A nanobody against a bacterial DM2 domain-containing protein

The starting design is a 123-residue nanobody modelled against a largely helical face of a bacterial DM2 domain-containing protein. All structures and binding outcomes here are predictions, with no measurements behind them.

Target sequence: MHAPVQPSTELGAVVGNDKLPRSQVISKVWDYIKSNNLQNPENKREIMADDKLKKVFGKDKVTMFEMNKHISAHVKS

Starting design: DVQLVESGGGLVQPGGSLRLSCAASGRTSSIDVMGWFRQAPGKEREFIGAISLFWDHTYYALSEKGRFTISRDNSKNTLYLQMNSLRPEDTAVYYCAAIKNDSDYSDELWTYWGQGTLVTVSS

Numbering runs sequentially along each chain and follows no antibody scheme. The binder's Val33, Phe47, Ala50, Tyr59, Ile99 and Trp110 gather around target Phe65. In the CDR2 loop, binder Phe54, Trp55 and His57 lie against helical residues that include target Arg22, Ile26 and Ser72. Each trial edits the best binder so far, called the reference, and edits carry forward only when the variant replaces it.

Trial 1. The edit is histidine 57 to tyrosine, where the histidine touches target Ile26. The variant's predicted binding outperforms the starting design's, and it becomes the reference. The tyrosine keeps that contact and adds target Trp30, probably because its larger ring spans more of this hydrophobic patch.

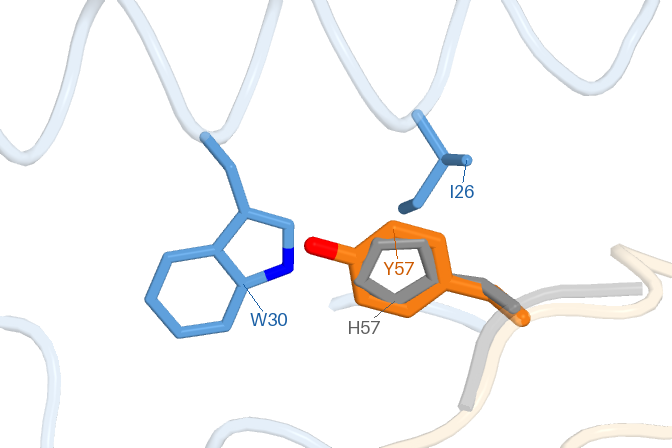
Histidine 57 to tyrosine beside target Ile26 and Trp30, with the old side chain gray, the new one orange and target residues blue. These views use one predicted model apiece and draw its polar contacts as dashes; only those that persist from model to model count as bonds in the text.

Trial 2. The edit is tyrosine 105 to methionine in CDR3, where the ring meets target Phe65, Glu66 and Lys69. Per the model, this probably lowers affinity. Methionine keeps the latter two contacts but loses target Phe65, suggesting that a flexible chain substitutes poorly for ring-to-ring contact.

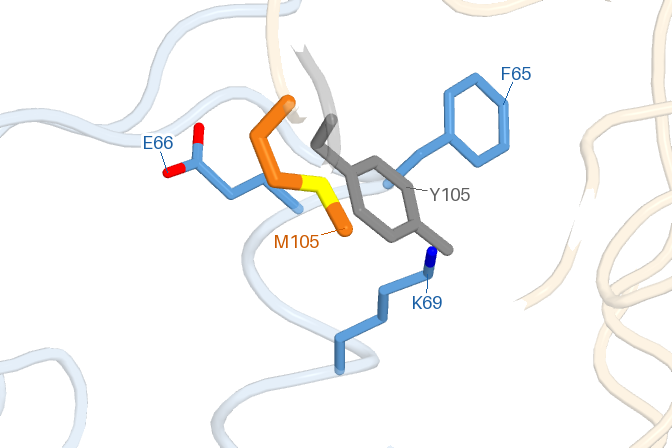
Tyrosine 105 to methionine, with target Phe65, Glu66 and Lys69.

Trial 3. The edits are tryptophan 55 to phenylalanine, asparagine 101 to lysine and aspartate 107 to leucine. The tryptophan sits among target Arg22, Val25, Ile26, Asn68, Ile71, Ser72 and Val75, hydrogen-bonding to the Asn68 backbone. The asparagine grazes target Lys69, and the aspartate has no steady partner. On the computed evidence, the set is a gain for binding and gives the new reference. Phenylalanine gives up the hydrogen bond and target Val25 and Val75, the other new residues make no lasting contact, and binder Tyr57 gains target Ser27. These contacts do not readily explain the improvement.

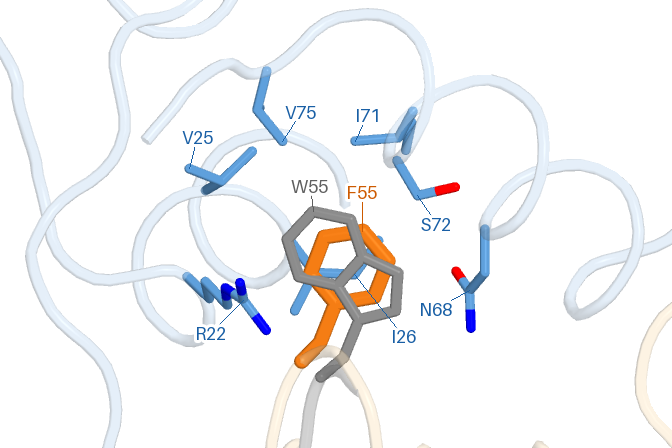
Tryptophan 55 to phenylalanine, with target residues including Ile26, Asn68 and Ile71.

Trial 4. The edits are isoleucine 31 to leucine in CDR1, serine 52 to alanine in CDR2 and lysine 100 to glycine in CDR3. Only the serine reaches the target, brushing Asn68. Predicted binding parallels that of the reference, which stays. Alanine touches just as lightly, and a new hydrogen bond from binder Tyr59 to target Trp30 brings no evident benefit.

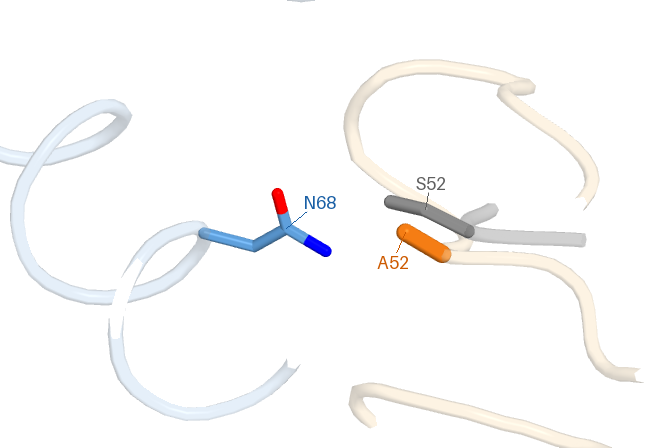
Serine 52 to alanine, with target Asn68.

Trial 5. Serine 52 to alanine and lysine 100 to glycine now come with threonine 111 to aspartate, at a CDR3 position without steady target contact. Per the model, affinity is probably about unchanged. The backbone of binder Lys101 gains a hydrogen bond to target Lys69, but the edited residues add no contact themselves.

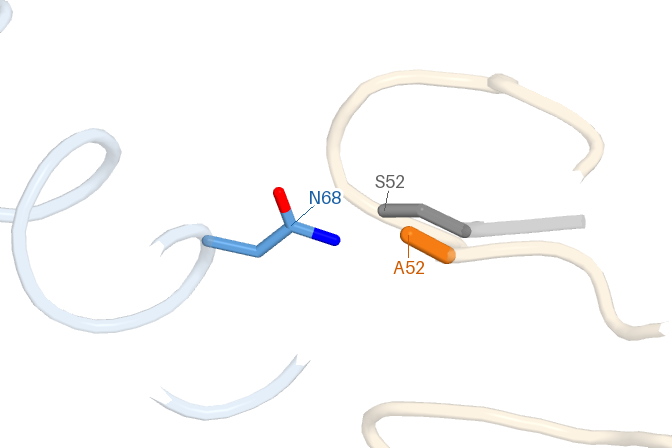
Serine 52 to alanine beside target Asn68.

Trial 6. Lysine 100 to glycine is tried alone, removing a side chain with no regular target partner. By prediction, the edit is neutral for binding. The backbone bond from binder Lys101 to target Lys69 appears again, so it seems to follow from the glycine and to yield little net benefit.

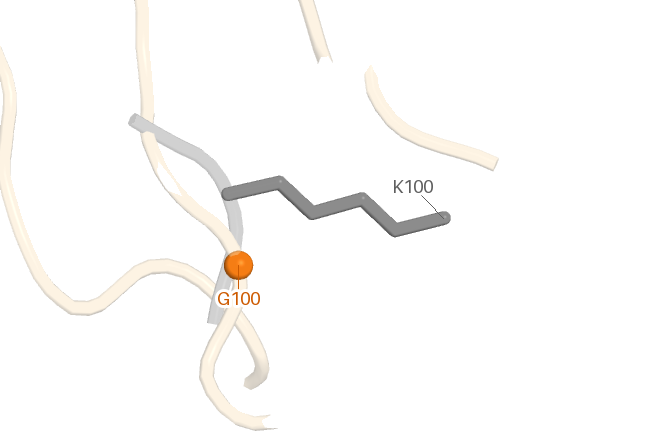
Lysine 100 to glycine, with no target residue near enough to draw.

Trial 7. The edits are isoleucine 31 to leucine, serine 52 to alanine and threonine 111 to aspartate. Among the old residues, only the serine skims the target, at Asn68. The variant's predicted binding far outperforms the reference's, and it takes that role. Alanine now rests against target Asn68, while the other two remain out of steady contact. Elsewhere, binder Phe54 gains a backbone hydrogen bond to target Arg22, binder Phe55 reaches target Val25, and binder Leu107 meets target Arg45. The loops appear to settle more closely. Since trials 4 and 5 show no gain, either all three edits are needed or the glycine there masks their benefit.

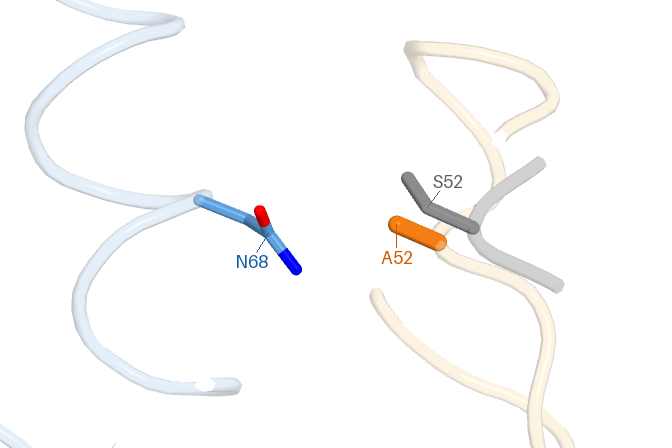
Serine 52 to alanine, next to target Asn68.

Trial 8. The edits are phenylalanine 54 to tryptophan, tyrosine 59 to isoleucine and isoleucine 99 to methionine. The phenylalanine lies against target Arg22, Ser72 and Val75. The tyrosine contacts target Trp30, Met64 and Phe65 and hydrogen-bonds to target Asn68, while binder Ile99 touches target Phe65. Per the model, the set probably lowers affinity. Positions 54 and 99 keep their partners, but binder Ile59 loses target Phe65 and the hydrogen bond, making it the likeliest cause. Binder Phe55 also loses target Val25.

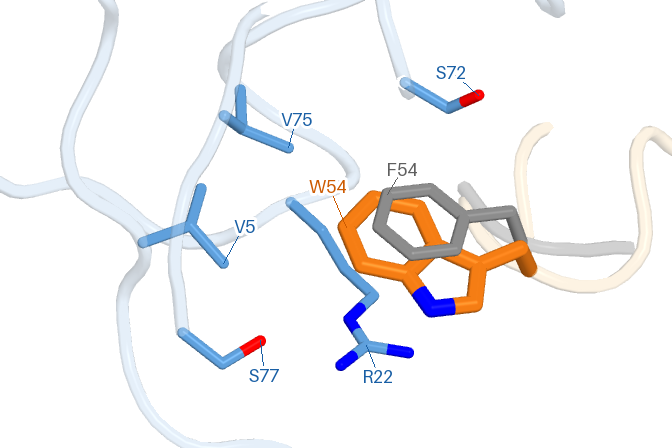
Phenylalanine 54 to tryptophan, with target residues including Arg22, Ser72 and Val75.

Trial 9. The edits are phenylalanine 54 to tryptophan, phenylalanine 55 to threonine and tyrosine 59 to valine. The old rings together cover the target from Arg22 across to Phe65. On the computed evidence, this is a large loss for binding. Threonine retains only target Arg22 and Ile26, and valine only target Met64. Tryptophan adds target Ile71 but loses the backbone bond. The two short side chains probably leave much of the surface uncovered.

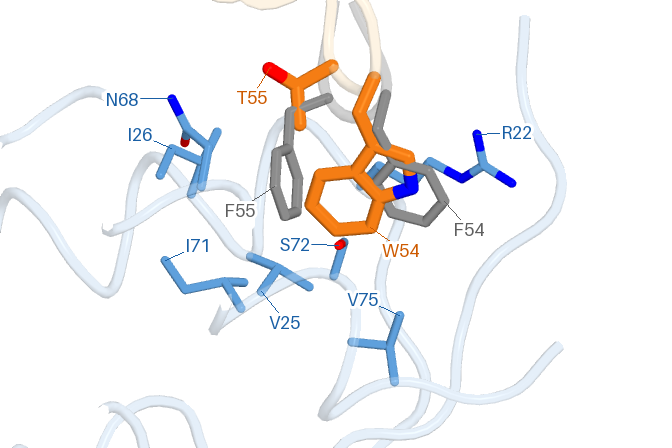
Phenylalanine 54 to tryptophan and phenylalanine 55 to threonine, with target residues including Arg22, Ile26 and Ile71.

Trial 10. The edits are phenylalanine 55 to tryptophan, tyrosine 105 to aspartate and leucine 107 to aspartate. The phenylalanine lies by target Ile26 and Ile71, while the tyrosine and leucine both engage target Thr63 and Phe65. Predicted binding falls far below the reference's. Tryptophan recovers its original contacts, but both aspartates lose target Phe65, and binder Phe54 loses its backbone bond. New backbone bonds to target Lys69 and a salt bridge from binder Glu108 to target Arg45 apparently cannot repay the lost hydrophobic contact.

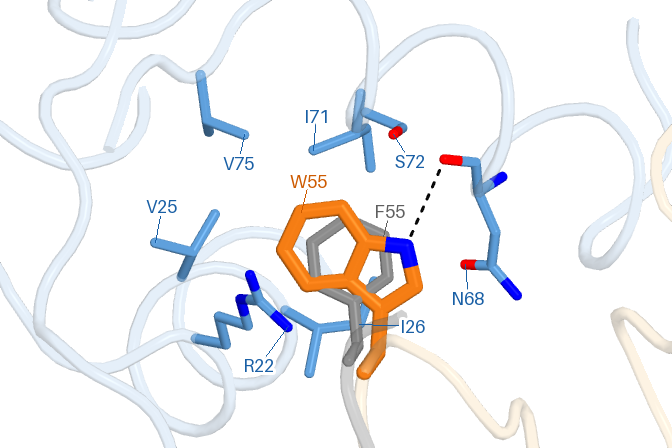
Phenylalanine 55 to tryptophan, with target residues including Val25, Asn68 and Val75.

Trial 11. The edits are tyrosine 57 to leucine, tyrosine 105 to glycine and tryptophan 110 to tyrosine. The first old ring touches target Ile26, Ser27 and Trp30, and the other two touch target Phe65. Per the model, affinity probably drops sharply. The variant cannot be placed reliably, so its contacts are unknown, though shrinking three aromatic residues is a plausible cause.

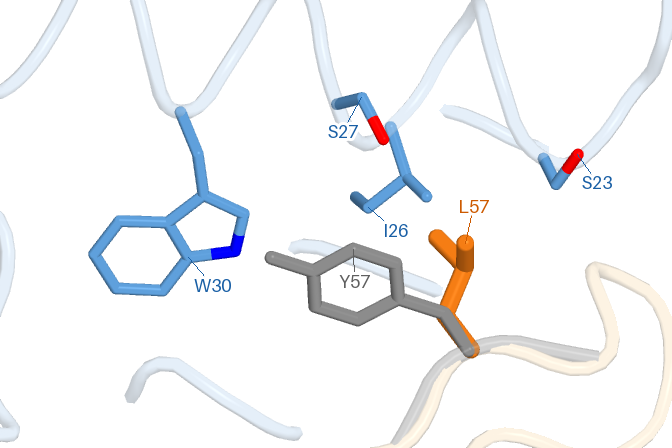
Tyrosine 57 to leucine, overlaid on the reference pose, with target Ser23, Ile26, Ser27 and Trp30.

Trial 12. The edits are aspartate 56 to methionine, aspartate 102 to tryptophan and tryptophan 110 to threonine. The aspartates graze target Met1 and Lys69 respectively, and the tryptophan meets target Phe65. By prediction, this is a large loss for binding. No dependable pose emerges. Removing the large ring at 110 may be responsible, but that edit is not isolated.

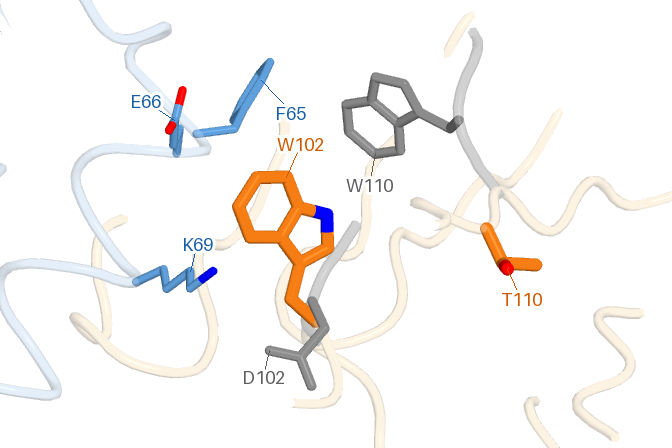
Aspartate 102 to tryptophan and tryptophan 110 to threonine, overlaid on the reference pose, with target Phe65, Glu66 and Lys69.

Trial 13. The edits are phenylalanine 54 to proline, aspartate 56 to alanine and tyrosine 105 to valine. The old residues respectively meet target Arg22, brush target Met1 and flank target Phe65. The variant's predicted binding greatly underperforms the reference's. Its placement is uncertain, but two contact rings are gone, and proline may distort CDR2.

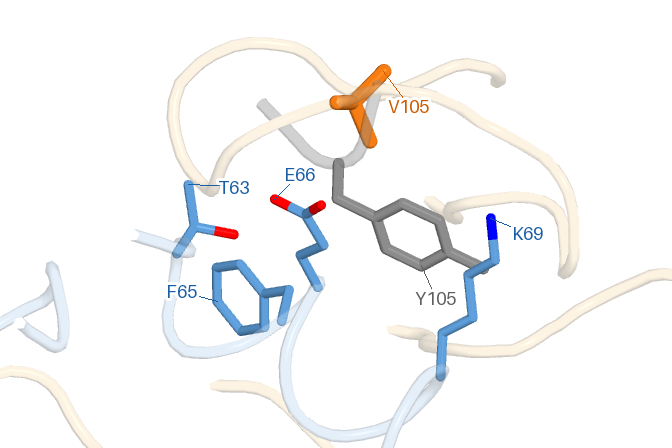
Tyrosine 105 to valine, overlaid on the reference pose, with target Thr63, Phe65, Glu66 and Lys69.

Trial 14. The edits are valine 33 to alanine, phenylalanine 54 to proline and serine 106 to arginine. The valine and, faintly, the serine touch target Phe65, while the phenylalanine lies along target Arg22. Per the model, affinity probably falls steeply. With no trustworthy pose, suspicion falls again on proline, though a cavity at 33 or crowding at 106 could contribute.

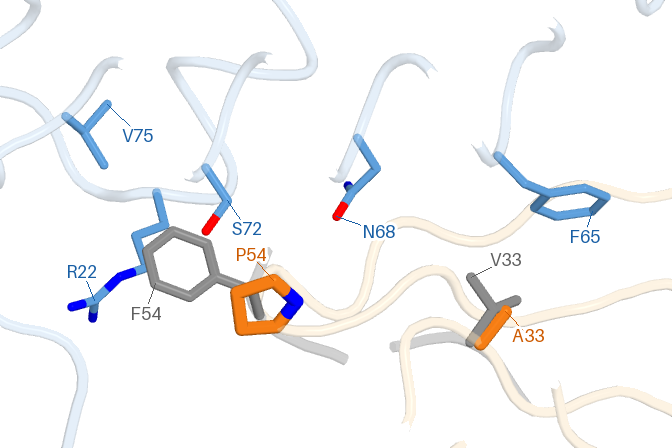
Phenylalanine 54 to proline and valine 33 to alanine, with target residues including Arg22 and Phe65.

Trial 15. The edits are aspartate 102 to proline, tyrosine 105 to aspartate and tryptophan 110 to tyrosine. The old aspartate skims target Lys69, and both rings contact target Phe65. On the computed evidence, this is a large loss for binding. The new contacts are unresolved, but CDR3 probably offers target Phe65 less hydrophobic cover.

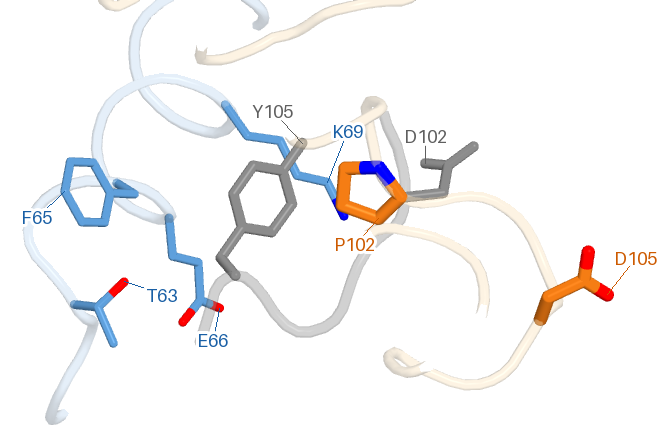
Tyrosine 105 to aspartate and aspartate 102 to proline, overlaid on the reference pose, with target Thr63, Phe65, Glu66 and Lys69.

Trial 16. The edits are valine 33 to threonine, phenylalanine 54 to tyrosine and tyrosine 59 to glutamate. Positions 33 and 59 border target Phe65, and 54 reaches target Val75. Predicted binding falls far short of the reference's. No reliable arrangement is found, but every edit adds polarity beside nonpolar target residues, and burying glutamate may be especially costly.

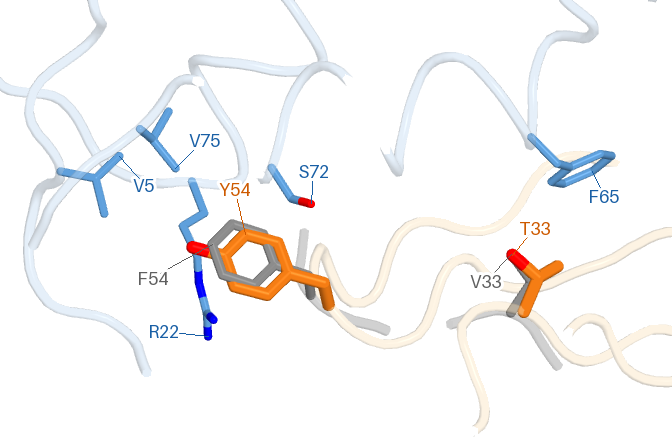
Phenylalanine 54 to tyrosine and valine 33 to threonine, with target residues including Arg22, Phe65 and Val75.

Trial 17. The sole edit is phenylalanine 54 to aspartate, replacing the ring against target Arg22, Ser72 and Val75. Per the model, this probably lowers affinity. Aspartate only grazes the arginine despite their opposite charges, the backbone bond disappears, and binder Phe55 loses target Val25. This site seems to favor a broad nonpolar face over a countercharge.

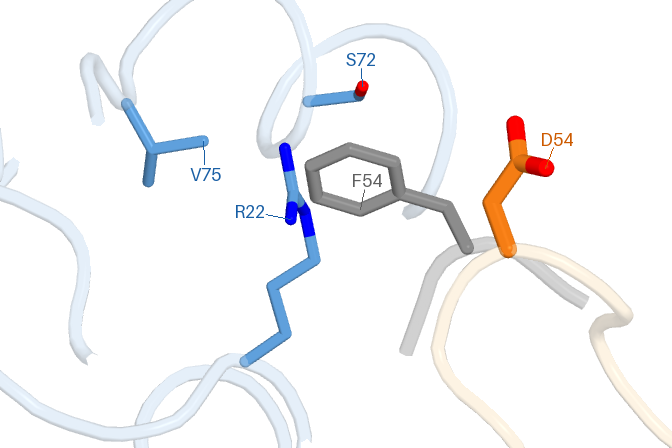
Phenylalanine 54 to aspartate, with target Arg22, Ser72 and Val75.

Trial 18. The edits are phenylalanine 54 to glutamate, phenylalanine 55 to tyrosine and tyrosine 59 to asparagine. The old rings' partners include target Arg22, Ile71 and Trp30, respectively. By prediction, this is a large loss for binding. The pose is too uncertain to read, though replacing two rings with polar side chains probably strips away much of CDR2's contact.

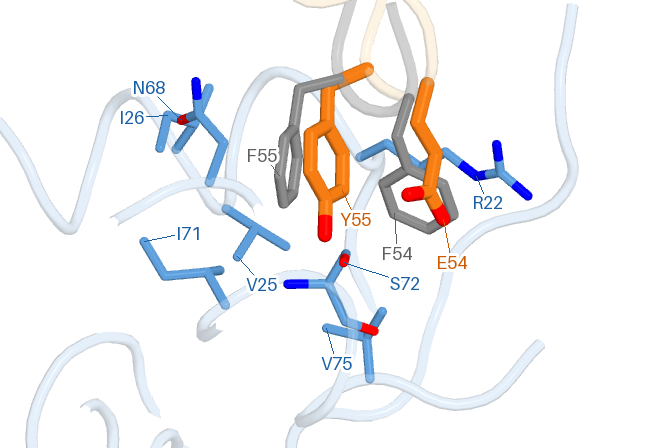
Phenylalanine 55 to tyrosine and phenylalanine 54 to glutamate, overlaid on the reference pose, with target residues including Arg22, Ile26 and Ile71.

The best design is that of trial 7, with a confidently modelled interface and predicted binding far better than the start's. Its new residues are Leu31, Ala52, Phe55, Tyr57, Lys101, Leu107 and Asp111.

Final design: DVQLVESGGGLVQPGGSLRLSCAASGRTSSLDVMGWFRQAPGKEREFIGAIALFFDYTYYALSEKGRFTISRDNSKNTLYLQMNSLRPEDTAVYYCAAIKKDSDYSLELWDYWGQGTLVTVSS

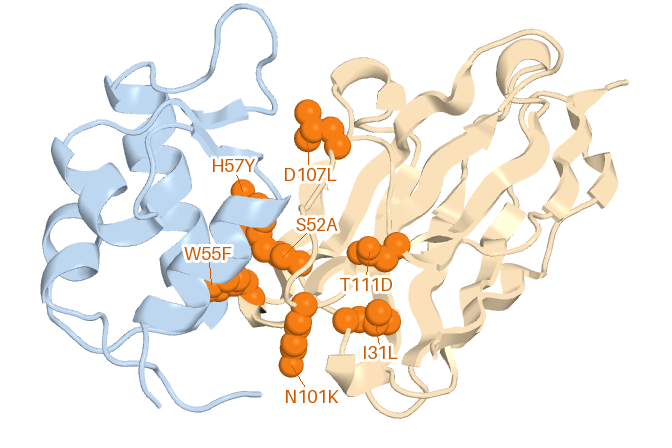
The final complex, with the target pale blue, the binder pale orange and side chains that differ from the start as orange spheres.

The predictions favor a hydrophobic enclosure for target Phe65, built from binder Val33, Phe47, Ala50, Tyr59, Ile99, Tyr105, Leu107 and Trp110. They also favor an aromatic CDR2: Phe54 against target Arg22, Phe55 by target Ile26 and Ile71, Tyr57 reaching target Trp30, and Tyr59 hydrogen-bonding to target Asn68. Single edits support the rings at 54, 57 and 105. The other preferences rest on modelled contacts or grouped edits, as does the benefit of binder Leu31, Ala52 and Asp111 together. The changes to avoid are those that trade contact rings for small, acidic or proline residues, even where a basic target residue lies nearby.